The target was dynein light chain Tctex-type 1 from Ochrophyta, a small accessory subunit of the dynein motor. Its binding site comprised the edge of a β-sheet, the helix running beside that edge, and the sheet's opposite face.

Target sequence: MDFVETGEEFLLEDVDTTIKSAIGSVLNDAVFNASKVNDWSNNIISSGLKGLQSLNRPFKYVLTVIIMQKNGAGLTTAVSTFWDATKDGLCKVTWENASMHCIVTVYGVSLNLDSPSETD

Starting sequence of the 65-residue minibinder: QNFKVEVEGKGDDDDDDDDDEEEYRRLLEIAEALMRQQRPVSPGALVFVHVYFPFNGNIIKVVAV

Structure prediction before any mutation:
Amino acid sequence: MDFVETGEEFLLEDVDTTIKSAIGSVLNDAVFNASKVNDWSNNIISSGLKGLQSLNRPFKYVLTVIIMQKNGAGLTTAVSTFWDATKDGLCKVTWENASMHCIVTVYGVSLNLDSPSETD
Amino acid sequence: QNFKVEVEGKGDDDDDDDDDEEEYRRLLEIAEALMRQQRPVSPGALVFVHVYFPFNGNIIKVVAV
Repeated sequence: MDFVETGEEFLLEDVDTTIKSAIGSVLNDAVFNASKVNDWSNNIISSGLKGLQSLNRPFKYVLTVIIMQKNGAGLTTAVSTFWDATKDGLCKVTWENASMHCIVTVYGVSLNLDSPSETD
Repeated sequence: QNFKVEVEGKGDDDDDDDDDEEEYRRLLEIAEALMRQQRPVSPGALVFVHVYFPFNGNIIKVVAV
């Protein structure tokens, strides 16, 4: 288990649960259909961000949604280039049903990077 | 490099944004970089990638065009 700093903890377990619930509520019994992917993706994000924002953590979230038809092919995703592991959070949530994979990656970018000074 | 930005949801009005503009650009750069890093590894796989971030009460969506 990698330890994250306690004061600005990203809440990996809560993020994972939130995002899995959002994906399931949209894709539950759906069969892959390319014409529906945009709407599915939008709905997943709308539900997921609402849940993430209710966690009330000081993060800006950037989310990637990948929906892929199952056909025996593999998928490799890269998620490591533009984040600070000591302050930022990362949660990769994988989901699948009989016809498709969905992968949602949540970056939490810390809000307190650029507080140069206090004002009165 | 074919990205389109869409605004979804409604910002109520947070138009005072000089500092917000720099933060928006940084978040957008992160989103575009994430989009470029996502590559299908298998020919014939139908893969859709979208990147989103919330900003000032809106959801900003970055899509390949």

All structures and effects described here were predicted by computation, and none was tested in the laboratory.

The binder's second strand extended the target's sheet: Leu46, Phe48, His50 and Tyr52 formed backbone hydrogen bonds with target Gln69, Ile67, Val65 and Leu63, respectively. The binder's helix lay across the sheet's face. Each round altered the parent, meaning the best design so far, and only an improvement replaced it.

In round one, when Glu23Ala was introduced, predicted binding held steady. The change removed a salt bridge from the binder's helix to target Lys60, and helix contacts with target Phe82 and Tyr107 also lapsed. The ion pair apparently contributed little, as is common where water competes for the charges.

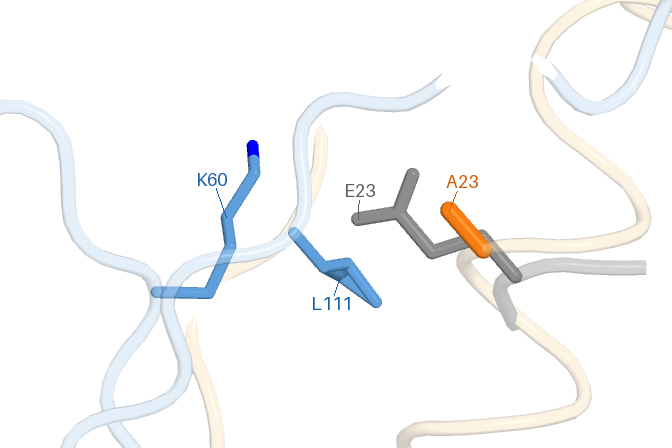
Glu23Ala beside target Lys60 and Leu111, with the old side chain gray, the new one orange and target residues blue. Each close-up shows one of several predicted models, with close polar atoms joined by dashes; only those that persist from model to model count as bonds in the text.

Given Gln37Ile and Phe55Glu, the next variant was expected to fall far short of the parent. Gln37, on the helix, had only grazed target residues 78–80 and Phe82, while Phe55, on the pairing strand, had no persistent partner. The variant could not be placed reliably on the target, and those sparse contacts did not explain why.

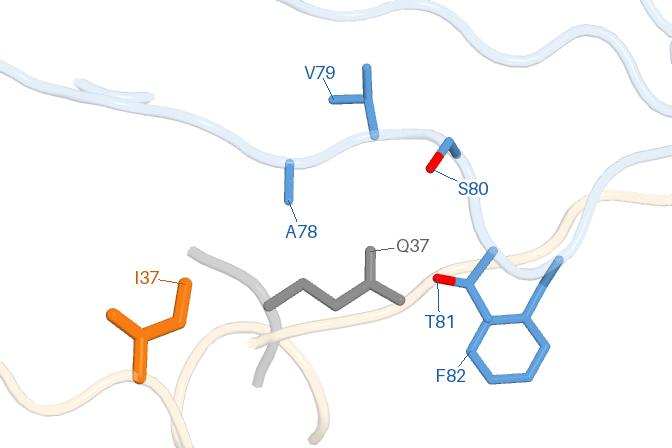
Gln37Ile superimposed on the parent's pose, near target Ala78 through Phe82.

Val49Leu left the binder's modeled hold about as it was. Both side chains rested against target Ile66. Binder Gln38 gave up its own contact with that isoleucine and hydrogen-bonded to target Thr64 and Thr105, so the strand seemed to accommodate the extra carbon without net benefit.

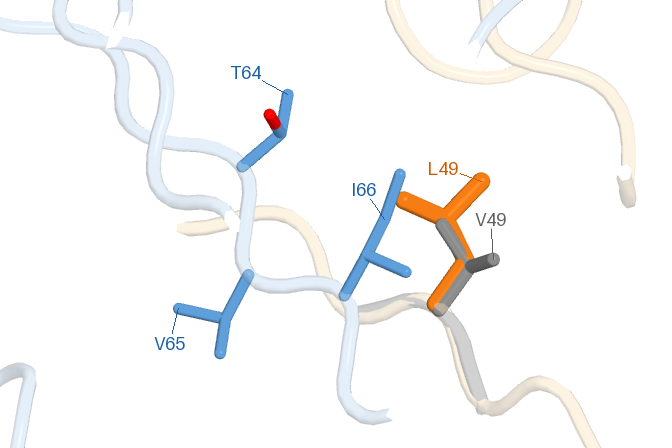
Val49Leu alongside target Thr64, Val65 and Ile66.

When Phe55Leu was modeled in round four, the complex was destabilized. Neither residue made lasting contact with the target, so the interface offered no explanation. The aromatic ring may have supported the binder's own fold, which would also fit the earlier loss involving Phe55Glu.

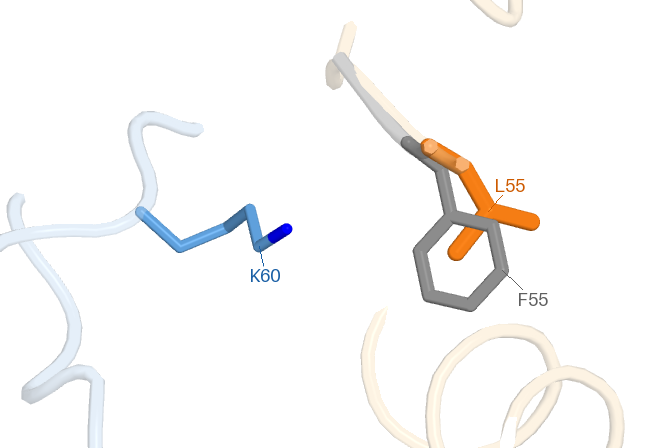
Phe55Leu shown with target Lys60.

With Pro54His, one position earlier in the strand, predicted binding declined. Histidine kept proline's contact with target Leu49 and added a hydrogen bond to target Gln53. However, binder Tyr52 lost its hydrogen bonds to target Ser41 and the backbone of Asn42, which may have outweighed the gains here and along the binder's helix.

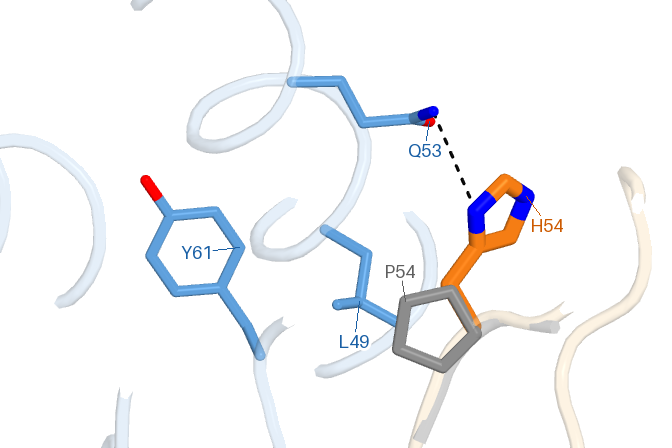
Pro54His near target Leu49, Gln53 and Tyr61.

Given Leu46Asn, the variant of round six was expected to surpass the parent. In the loop entering the pairing strand, asparagine preserved both the contact with target Phe32 and the backbone bond to target Gln69. Its amide added a further hydrogen bond to Gln69, a plausible source of the gain, while binder Gln37 settled against target Ser80. This variant became the parent.

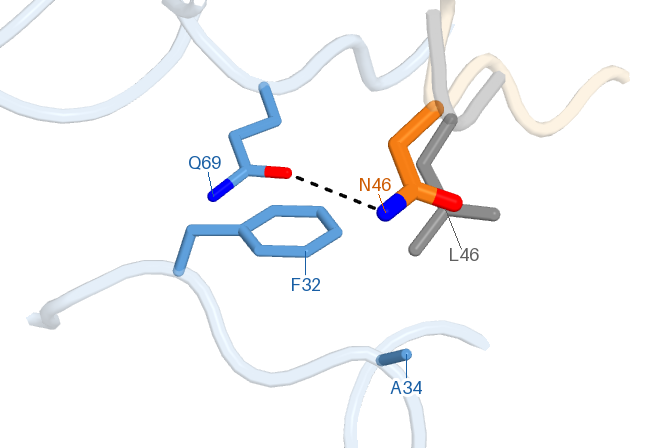
Leu46Asn among target Phe32, Ala34 and Gln69.

Phe48Tyr left the computed grip essentially unchanged and was not retained. Tyrosine maintained the strand pairing and still touched target Phe32 and Val37, though no longer Ala34. Its hydroxyl found no hydrogen-bonding partner on the target.

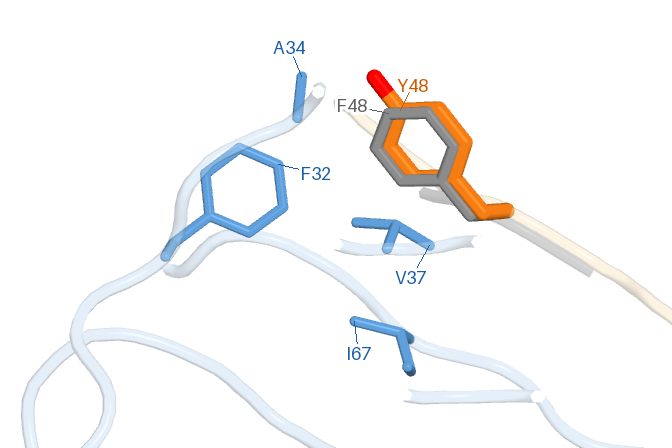
Phe48Tyr with target Phe32, Ala34, Val37 and Ile67.

When Ser42Tyr and Phe53Asn were modeled together, the complex was greatly destabilized, and no dependable binding geometry emerged. Ser42, in a loop, had merely brushed target Ala73 and Gly74, whereas Phe53 had covered target Val62. Exchanging that hydrophobic cover for a small amide was a likely cause, although the bulkier loop residue could also have contributed.

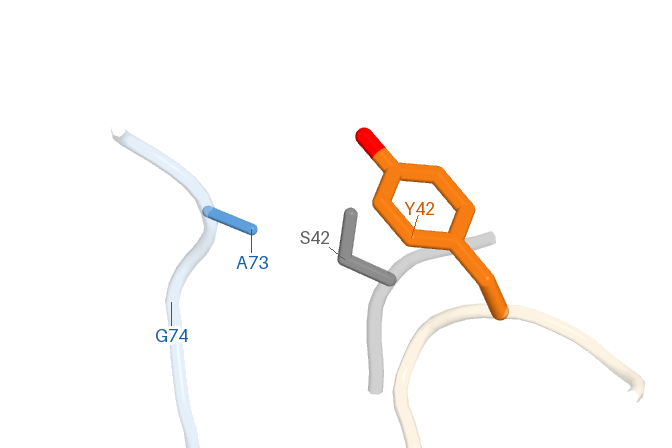
Ser42Tyr overlaid on the parent's pose, beside target Ala73 and Gly74.

In round nine, when Gly11Ile and His50Ala were introduced, predicted binding improved. Where glycine had offered no contact, isoleucine reached from a loop to Leu49, Lys50 and Gln53 on the target's helix. Ala50 kept its backbone pairing but surrendered histidine's hydrogen bond to target Asn38 and its contact with Ser41. Binder Phe48 left target Phe32 for those same two residues. New hydrophobic packing, room for the neighboring ring, or both could have helped, and both changes were carried forward.

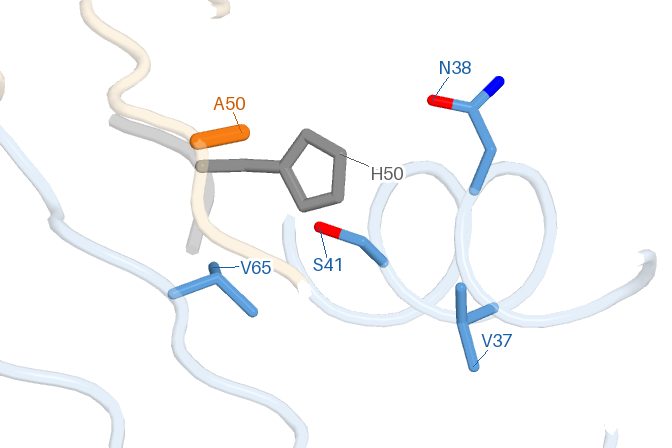
His50Ala near target Val37, Asn38, Ser41 and Val65.

Given Glu8His and Leu27Glu, the variant was expected to bind far more weakly than this new parent. Glu8, on the first strand, had hydrogen-bonded to target Asn42, and Leu27, on the helix, had lightly touched target Lys60 and Val62. Neither replacement engaged the target, the binder shifted, and its Glu23 salt bridge broke. A carboxylate may have been poorly suited to the nonpolar surface around Val62, but its effect was not isolated.

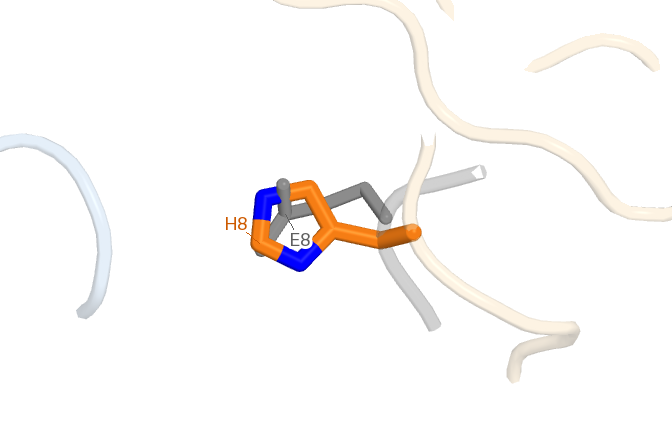
Glu8His with the parent laid onto the new pose and no target residue close enough to draw.

Leu27Tyr with Phe53Lys left the predicted hold much looser, with no trustworthy placement of the binder. Both original side chains had lain by target Val62. As in round eight, a polar replacement for Phe53 accompanied a large loss, suggesting that this patch needed a hydrophobic partner, though crowding by tyrosine remained possible.

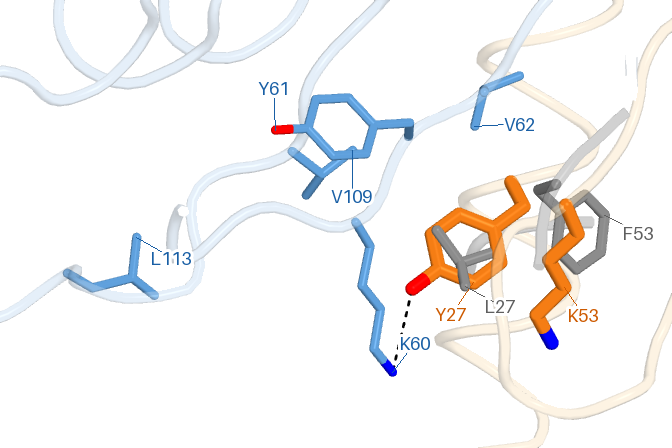
Leu27Tyr and Phe53Lys with target Lys60, Tyr61, Val62, Val109 and Leu113.

When Glu8Val, Phe48Tyr and Pro54Leu were modeled in round twelve, the complex was stabilized. Val8 still leaned on target Asn42, without glutamate's hydrogen bond. Tyr48 now hydrogen-bonded to target Asn38, perhaps because the ring had changed neighbors since round seven. Leu54 spanned target Leu49 and Gln53, as histidine had, but this time binder Tyr52 kept its hydrogen bonds. No single change could be credited, and all three passed into the parent.

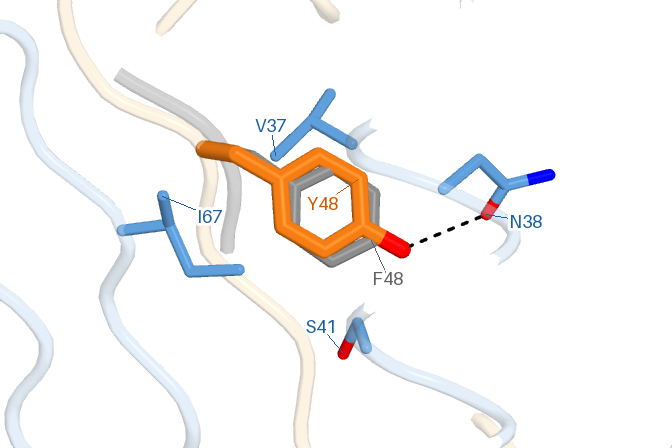
Phe48Tyr with target Val37, Asn38, Ser41 and Ile67.

When Asp14Tyr, Asp18Gly and Asp19Glu were introduced into the binder's acidic loop, predicted binding stayed level. None of the aspartates had engaged the target steadily. Tyr14 now met target Gln53, Gly18 remained free, and Glu19 paired with target Lys60. Binder Glu23 lost its bridge to that lysine, so one ion pair may simply have replaced another.

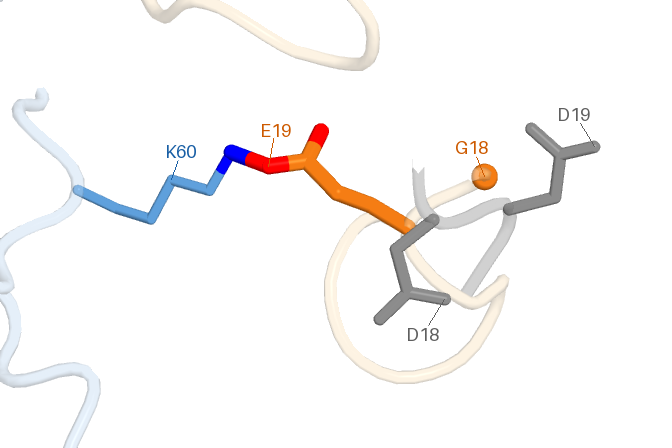
Asp19Glu and Asp18Gly shown with target Lys60.

Given Ala45Pro, the next variant was expected to roughly equal the parent. Neither residue had a stable partner on the target, and the loop apparently tolerated proline's restricted backbone without profiting from it.

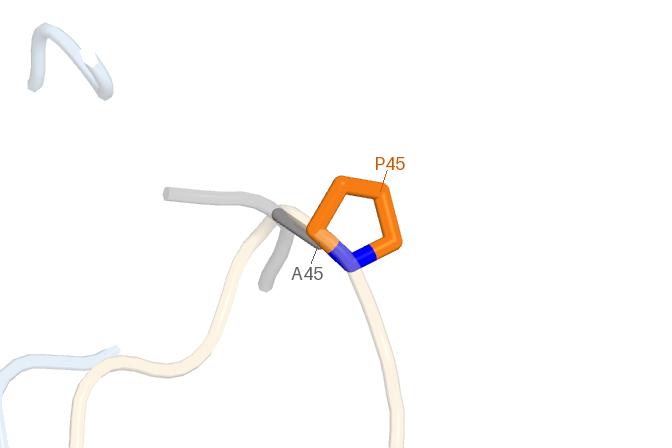
Ala45Pro, with no target residue near enough to be shown.

Asp14Tyr and Asp19Glu, this time with Asp18 intact, left the modeled hold much as it was. Tyr14 touched target Gln53 and hydrogen-bonded to target Lys60, which also formed a salt bridge with Glu19. Binder Glu23 kept its bridge, so competition between the glutamates could not be the whole explanation. The cost of ordering and desolvating the loop may have offset the new bonds.

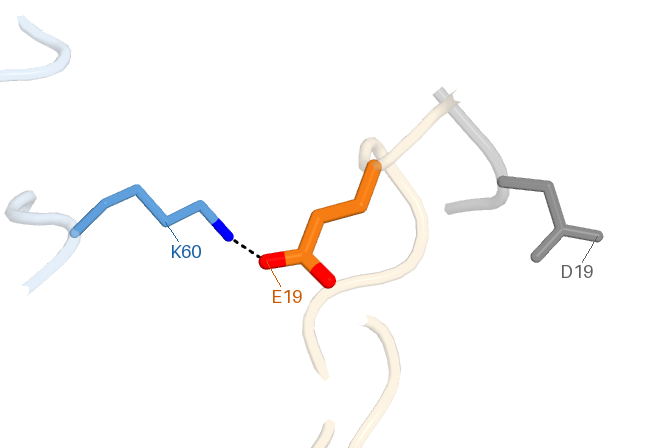
Asp19Glu beside target Lys60, with the parent superimposed on the new pose.

When Val8Glu, Ile11Gly and Asn46Ala were modeled, the complex was destabilized. Position 8 lost contact with target Asn42, and position 11 with target Leu49 and Lys50. Ala46 kept the backbone bond to target Gln69 and touched Phe32. Since the side-chain hydrogen bond of Asn46 was already absent in the parent, lost packing against the target's helix seemed the likelier cause, although the changes were not separated.

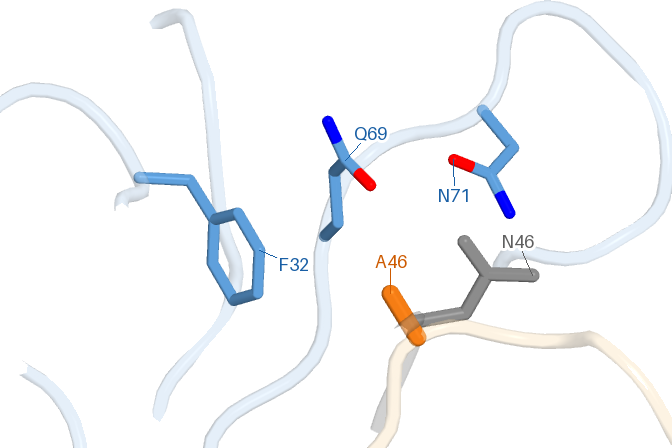
Asn46Ala near target Phe32, Gln69 and Asn71.

The best design overall was that of round twelve, predicted to bind far better than the starting binder. It carried Glu8Val, Gly11Ile, Leu46Asn, Phe48Tyr, His50Ala and Pro54Leu.

Final sequence: QNFKVEVVGKIDDDDDDDDDEEEYRRLLEIAEALMRQQRPVSPGANVYVAVYFLFNGNIIKVVAV

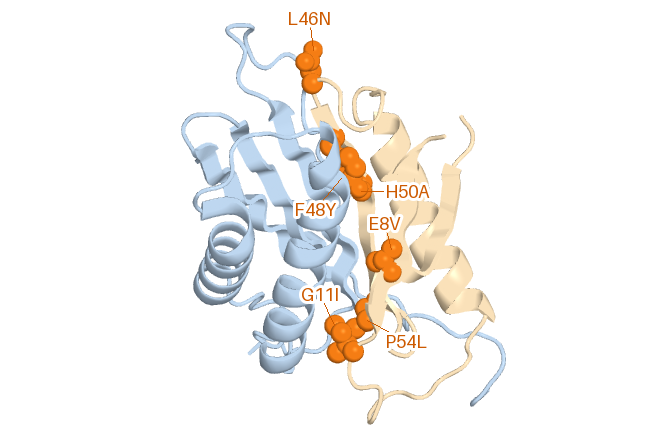
The whole final complex, with the target pale blue, the binder pale orange and side chains that differ from the start as orange spheres.

The predictions favored a binder that paired with the target's sheet through the backbone of positions 46, 48, 50 and 52 and covered the surfaces on both sides. Toward the sheet's face, this meant hydrophobic residues at 47, 49, 51 and 53, with Phe53 on target Val62 and support from binder Leu27, Ile30 and Leu34. Toward the target's helix, the favored combination had hydrogen-bonding tyrosines at 48 and 52, a small residue between them at 50, and aliphatic side chains at 8, 11, 54 and 59. Asparagine was preferred to leucine at 46.

The predictions argued against replacing Phe55 or placing histidine at 54 and, on the evidence of paired changes only, against polar or charged residues at 27 and 53. Adding or removing salt bridges to target Lys60 made little computed difference.